Interviewer: This site on the XACb0070 ribbon-helix-helix domain-containing protein, from a Thermoprotei archaeon, mixes greasy side chains with charged ones and exposed backbone. How does a small binder cover the first without stranding the polar groups?

The target, possibly one domain of the protein: MGTLTIVISDELEKRLREYLRRTGRIKRGALSSFIENAIRVYLDYIEYSDKRFYAEKDGEVVAKASSLRELANKLRNLNIDPRSVRIYSVEMLRSGRKIGLRGSRL

The starting minibinder, 82 residues long: MSEAEKVMEEMKAFAKREYGKEAEEDARDLFDMLNDAGPATPKYLANFYLNMKNIFRARYGMKPTKEARELFARFKKALKAQ

Predicted starting complex, target first:
């Protein structure tokens, strides 16, 4: 169990406290619980987003990796020629705008 | 040094100059994929070429400047000659 001292903007603190009040989360430890969950969610998001590349073959994602080197190693272990796949980066995935390819002309 | 190897070095230098060390590392890793693979069909080489362009466009906002178009055209030609 750890103790952290943090400084956040006045506007963010105000938004957070108003939310907790509005939703009835005013019990002892509600602020700490909220912050812990927010940190957990954000760390989970960042760790997932560290998969910066993915490979697609025949309409299916066959590998994901944090680097092109790692991606190449995964494809090699699967006996897939890296020249035979479509390689996408997280920048194409981040907004979701390019991922709806199943519903678009391919 | 073959033409393909010369262009690969020029592309790594271009990537580093325009977009920094991370882009140079991406170019190197892509070329390592190409160099480690066995005999290739024209389809595989065309697909690899497109993967490289798409990654640079998506990650680094690469624009179709005269220099970029000429460098990628030389690369495509060099791949076909192999």
């Amino acid at each position: 169990m750890g103790t952290l001292t943090i400084v956040i903007s006045d506007e963010l603190e105000k938004r957070l406290r108003e939310y907790l009040r509005r939703t009835g989360r005013i019990k002892r430890g509600a602020l700490s619980s909220f912050i812990e969950n927010a940190i957990r969610v954000y760390l989970d998001y960042i760790e997932y987003s560290d998969k910066r590349f993915y490979a697609e073959k025949d309409g299916e994602v066959v590998a994901k990796a944090s680097s092109l080197r790692e991606l190449a190693n995964k494809l090699r272990n699967l006996n897939i020629d890296p020249r035979s796949v479509r390689i996408y980066s997280v920048e194409m995935l981040r907004s979701g705008r390019k991922i709806g390819l199943r519903g678009s002309r391919l | 040094m073959s033409e393909a190897e010369k262009v690969m070095e020029e592309m790594k230098a271009f990537a580093k100059r325009e977009y920094g060390k991370e882009a140079e590392e991406d170019a190197r890793d892509l070329f390592d994929m190409l160099n480690d693979a066995g005999p290739a069909t024209p389809k595989y080489l065309a697909n690899f070429y497109l993967n490289m362009k798409n990654i640079f466009r998506a990650r680094y906002g690469m624009k179709p400047t005269k220099e970029a178009r000429e460098l990628f055209a030389r690369f495509k030609k060099a791949l076909k000659a192999q």

Designer: It begins with its second helix against target L68 and R69, a loop beside target R83, and its third helix along the target strand that carries R86 and I87. Every structure and effect here is computed by a model, with no experiment to confirm it.

Interviewer: Binder I55 rests against target L68 and I87. Is the predicted binding weaker or stronger with I55W?

Designer: Far weaker. The model no longer places the binder with any confidence. Tryptophan is probably too bulky for the space isoleucine fills, so I55 stays.

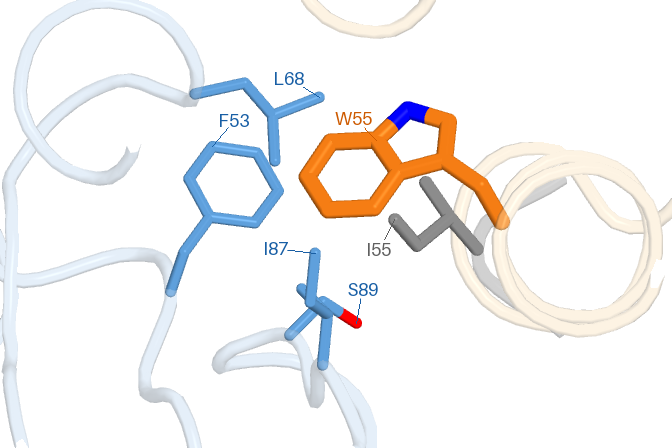
I55W laid onto the earlier design's pose near target F53, L68, I87 and S89, with the old side chain gray, the new one orange and target residues blue. In every panel, a dashed line is a polar contact in that particular model; some don't hold up in repeat predictions, and the text doesn't count them.

Interviewer: A40, in the binder's loop, touches target R83. Is A40D harmful or helpful?

Designer: Neither, the prediction suggests. The aspartate forms a salt bridge with R83, but an exposed ion pair may only repay the cost of shedding water. The mutation is left behind.

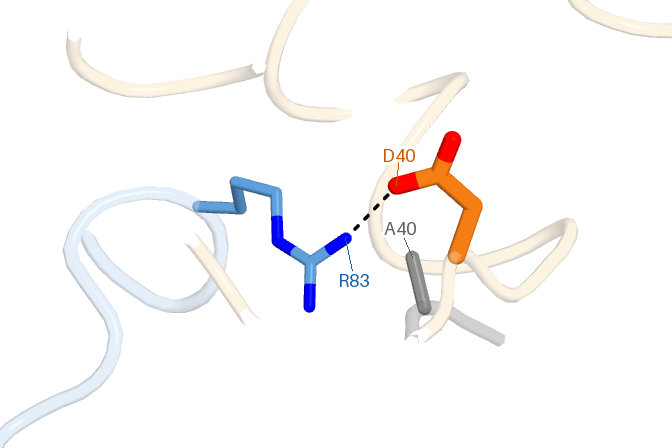
A40D beside target R83.

Interviewer: And how is binding affected by A40F, at that same contact with R83?

Designer: It isn't, really, in the model. The ring only grazes R83, and small contacts elsewhere come and go. Neither charge nor bulk seems to add much here, and alanine remains.

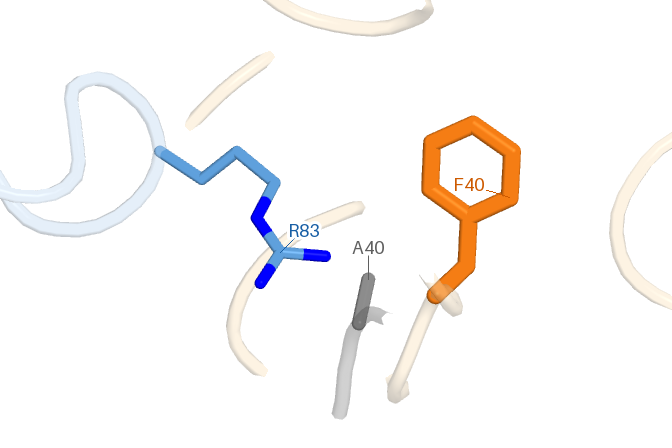
A40F beside target R83.

Interviewer: N54, on the binder's third helix, has no lasting contact with the target. Weaker or stronger with N54D?

Designer: Stronger, as predicted. D54 makes a salt bridge with target R86, and binder N51 gains a hydrogen bond to the same arginine. Aspartate is nearly the shape of asparagine, so the charge is the likely cause, perhaps holding R86 where both partners can reach it. This variant becomes the best design so far.

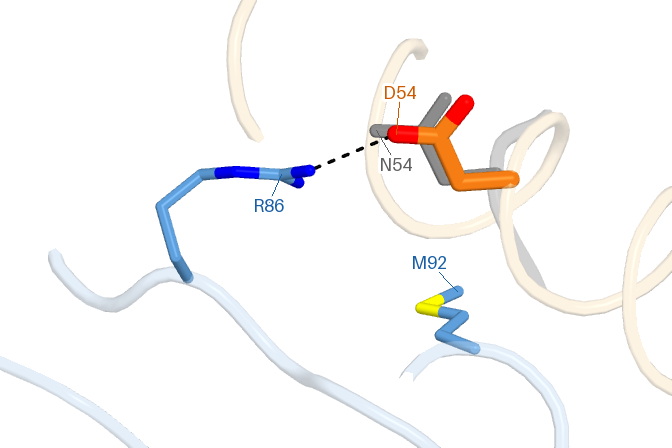
N54D with target R86 and M92.

Interviewer: K6, on the binder's first helix, sits away from the target. Does K6R harm or help?

Designer: Neither, apparently, going by the model. Arginine keeps the charge and makes no contact either. A few contacts shift elsewhere to no net effect, and K6 is retained.

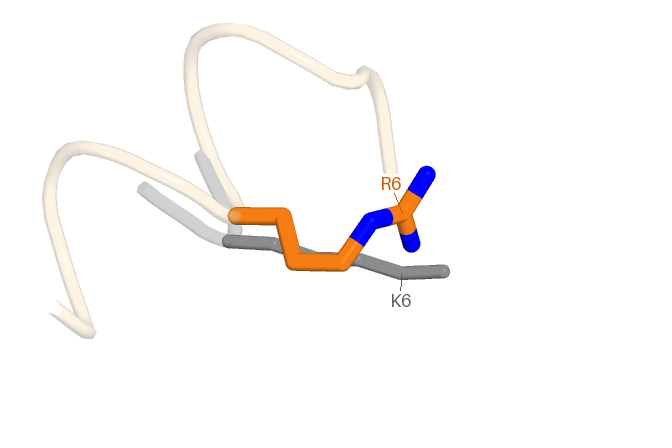
K6R, with no target residue close enough to draw.

Interviewer: Binder Y44 lies against target D81, R83 and S84. How is predicted binding affected by Y44Q?

Designer: Positively. Glutamine still touches R83 and now hydrogen-bonds to D81 and S84. An amide can both donate and accept hydrogen bonds, which seems to suit this polar target loop better than a ring does. The backbone of binder L34 also bonds to R83, while binder A37 and P39 lose their contacts with it. Y44Q joins N54D in the best design so far.

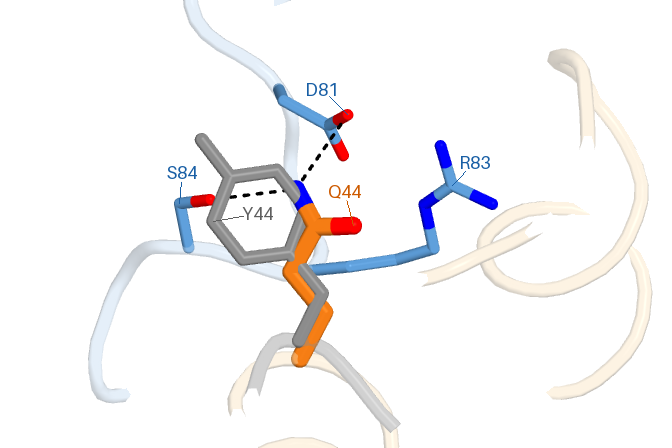
Y44Q with target D81, R83 and S84.

Interviewer: Binder L30 leans on target L68. Weaker or stronger with L30M?

Designer: Neither, by the prediction. Methionine touches L68 too, and one medium-sized hydrophobic side chain presumably serves as well as the other. Leucine stays.

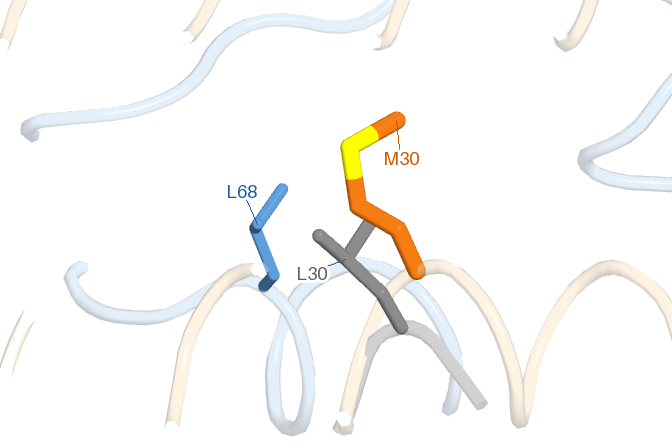
L30M against target L68.

Interviewer: Binder K53 is on the third helix but has no consistent partner on the target. Is K53R harmful or helpful?

Designer: Neither, it appears from the model. Arginine finds no partner either, although its neighbor D54 is part of the interface. Adjacent positions on a helix point in different directions, which may explain that. It isn't adopted.

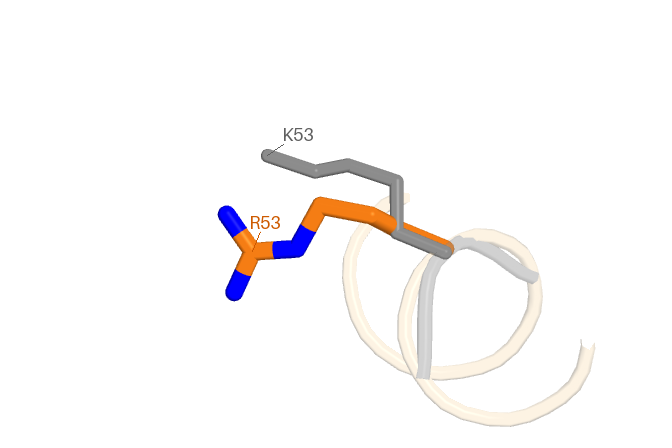
K53R, with no target residue within drawing range.

Interviewer: M1, at the binder's tip, is also clear of the target. What does M1P do to binding?

Designer: Nothing much, computationally. Proline is equally out of contact, and M1 is kept.

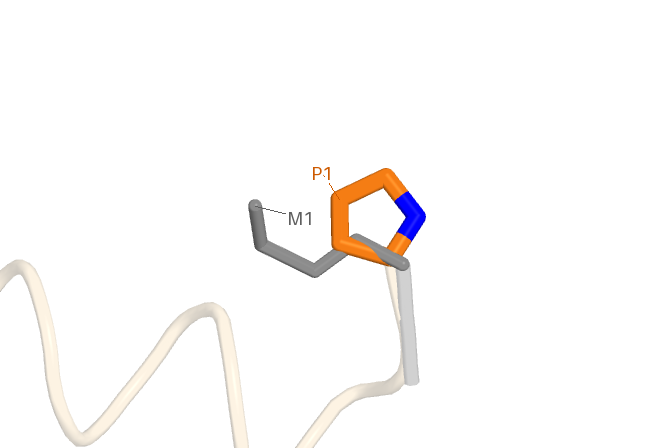
M1P, with no target residue near enough to show.

Interviewer: Binder L50 brushes target R86. Binder N51 hydrogen-bonds to R86 and to the backbone of target V85 and I87, and lies against R86 and I87. Weaker or stronger with L50Q and N51S together?

Designer: Neither, the model says. Q50 has no regular contact. S51 loses V85 and R86 but still touches I87 and bonds to its backbone. That bond may be enough, or new contacts elsewhere, such as binder I55 with target Y88, may compensate. Neither mutation is carried forward.

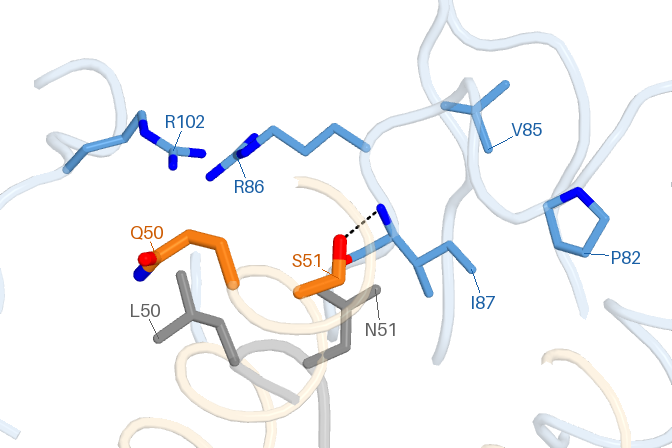
N51S and L50Q with target P82, V85, R86, I87 and R102.

Interviewer: Binder N47 hydrogen-bonds to the backbone of target R83 and V85. Is N47W harmful or helpful?

Designer: Harmful, apparently, in the prediction. Tryptophan touches target P82, R83 and I87 and keeps a bond to V85, but the bond to R83 goes. Binder Q44 also loses its bond to S84, and N51 its bond to V85. The ring probably disrupts a polar network worth more than the surface it covers. N47 stays.

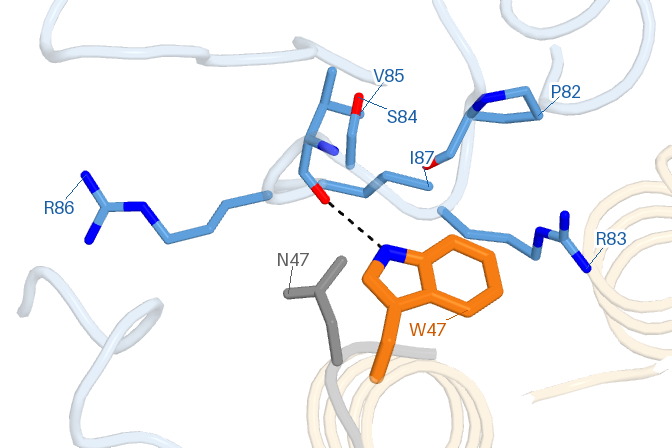
N47W beside the target stretch from P82 to I87.

Interviewer: Binder A37 only just reaches target R83, and L50 only just reaches R86. How is binding affected by A37Y with L50R?

Designer: Positively, according to the model. Y37 spreads across target D81, P82 and R83, and aromatic rings often sit well on proline and arginine. R50 lies against R86 despite their like charges, which nearby binder D54 may soften. The tyrosine is a tempting explanation, but the mutations arrive together and neither can take the credit. Both enter the best design so far.

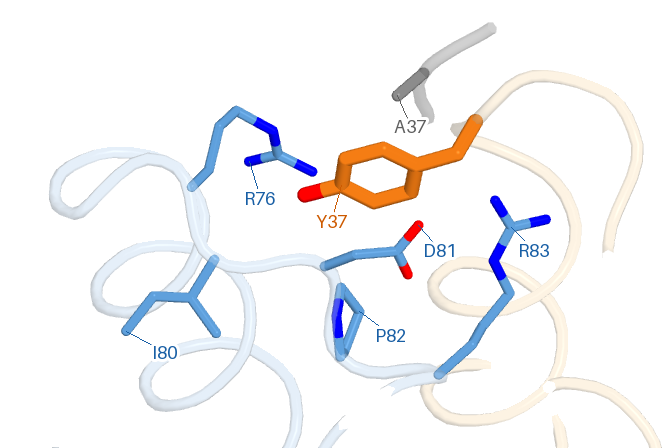
A37Y with target R76, I80, D81, P82 and R83.

Interviewer: Binder R59 touches target F53, S89 and E91, and forms a salt bridge with E91. Weaker or stronger with R59F?

Designer: Weaker, as modelled. Phenylalanine holds no steady contact, and the neighbors shift: binder I55 leaves target I87 for F53 and Y88, and binder A58 leaves E91. Arginine's reach and charge likely anchor this end of the helix, so it is kept.

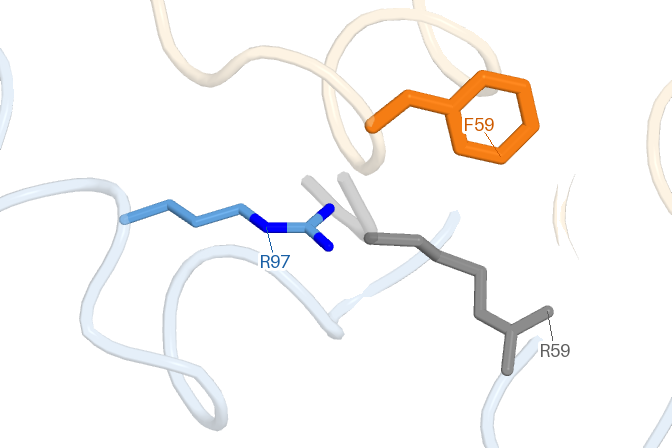
R59F with target R97, the old binder laid onto the new pose.

Interviewer: Binder Q44 bonds to target D81 and S84 and touches R83, while I55 rests on I87. Is Q44A with I55V harmful or helpful?

Designer: Harmful, the prediction indicates. A44 loses both hydrogen bonds and scarcely meets R83, and V55 only skims target F53, I87 and M92. Either shortening could be responsible, and both are dropped.

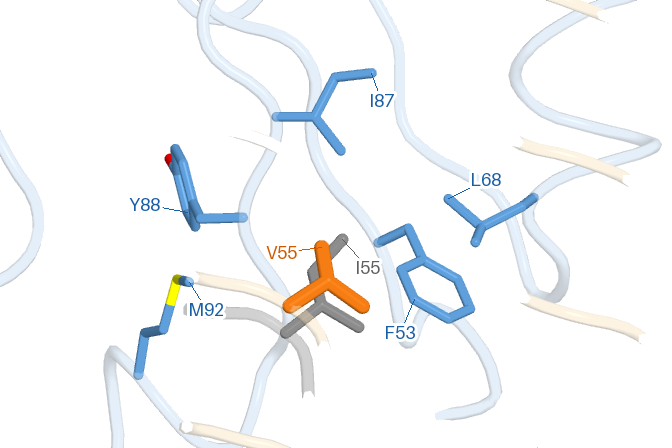
I55V with target F53, L68, I87, Y88 and M92.

Interviewer: Binder D26 touches target L68, and N51 has its hydrogen bonds to V85, R86 and I87. How is predicted binding affected by D26S with N51A?

Designer: Negatively. S26 hardly reaches L68, and A51 touches I87 with no hydrogen bonds left. Binder M33 comes away from I87, and R50 from R86. The earlier serine at 51 kept a backbone bond and was tolerated, so that bond may matter, but D26S clouds the comparison. The pair is discarded.

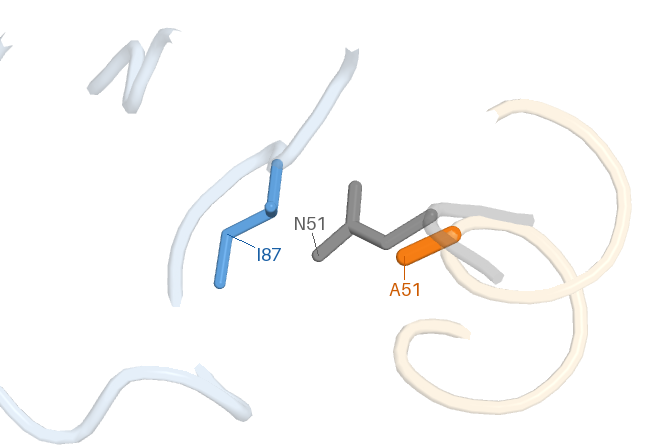
N51A with target I87, the old binder laid onto the new pose.

Interviewer: Binder D29 lies against target L68 and R69, with a salt bridge to R69, and L30 also touches L68. Weaker or stronger with D29L and L30Y?

Designer: Much weaker, in the model. The new side chains touch the same target residues, but the salt bridge is gone. Leucine may leave R69 without its countercharge, or tyrosine may crowd a spot that accepts leucine and methionine. The contacts alone don't explain so large a drop. Neither is kept.

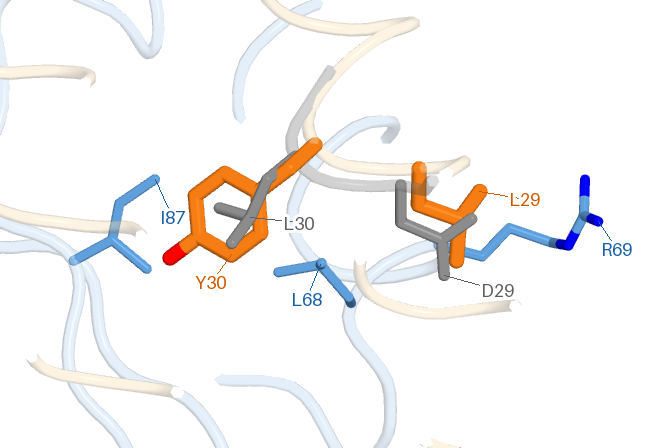
D29L and L30Y with target L68, R69 and I87.

Interviewer: Binder A58 touches target E91 and M92, and Q44 bonds to D81 and S84. Is Q44Y with A58V harmful or helpful?

Designer: Harmful, it seems from the prediction. The restored tyrosine touches D81, R83 and S84 without the hydrogen bonds. V58 keeps alanine's partners, while binder I55 moves from target I87 to L68. The loss agrees with the earlier gain from Y44Q alone, though valine may contribute. Q44 and A58 remain.

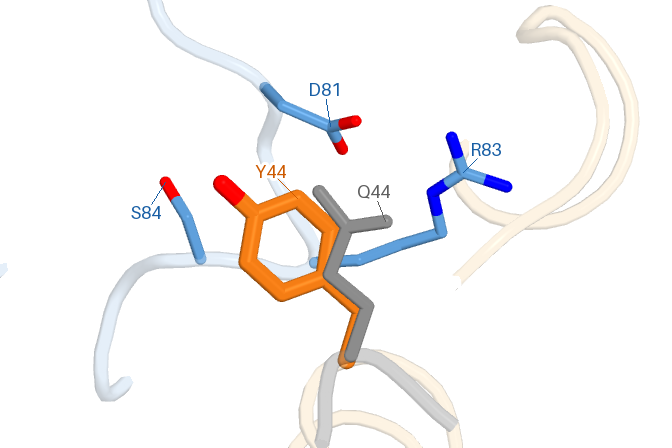
Q44Y with target D81, R83 and S84.

Interviewer: A4, on the binder's first helix, doesn't engage the target. How is binding affected by A4L?

Designer: It isn't, to speak of, in the model. Leucine doesn't reach the target either, and alanine stays.

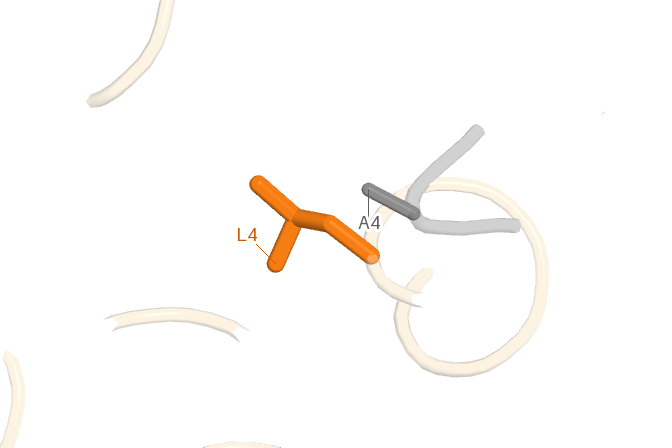
A4L, with no target residue close enough to appear.

Interviewer: Binder D26 touches target L68, and Y37 covers D81, P82 and R83. Weaker or stronger with D26E and Y37E?

Designer: Predicted to be weaker. E26 still touches L68, but E37 keeps only R83 and forms no salt bridge with it. Losing the ring's coverage, and putting an acid near target D81, are plausible causes, though D26E could share the blame. Both are set aside.

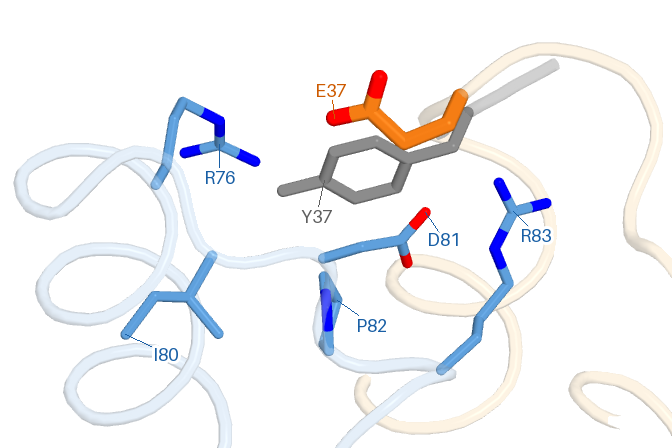
Y37E with target R76, I80, D81, P82 and R83.

Interviewer: Which design comes out best overall?

Designer: The one carrying A37Y, Y44Q, L50R and N54D. Its predicted binding is far better than the starting design's, and the model is confident of the interface.

Its sequence: MSEAEKVMEEMKAFAKREYGKEAEEDARDLFDMLNDYGPATPKQLANFYRNMKDIFRARYGMKPTKEARELFARFKKALKAQ

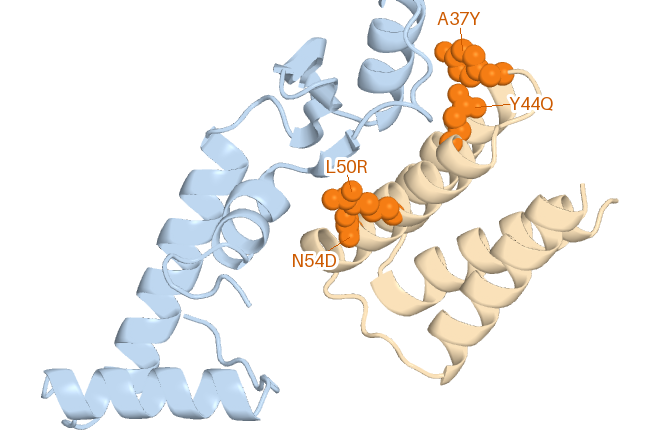
The whole final complex, with the target pale blue, the binder pale orange and side chains that differ from the start as orange spheres.

Interviewer: So what does this target want from a binder?

Designer: The predictions favor polar partners for its loop and strand: glutamine at binder 44 for target D81 and S84, asparagine at 47 for the backbone of R83 and V85, and a hydrogen-bonding side chain at 51 for the backbone of I87. They favor opposite charges at binder D54 for target R86 and binder R59 for target E91, and probably at binder D29 for target R69. Tyrosine at 37 over target P82 and R83 is favored together with arginine at 50, though their separate shares are unknown.

Around target L68 and I87, the modelled interface uses medium-sized hydrophobic side chains: leucine or methionine at binder 30, methionine at 33 and isoleucine at 55. Swaps at 40 or at positions out of contact make little predicted difference. What the predictions most consistently discourage is a large ring in place of a side chain that already fits or bonds well, as at binder 47, 55 and 59.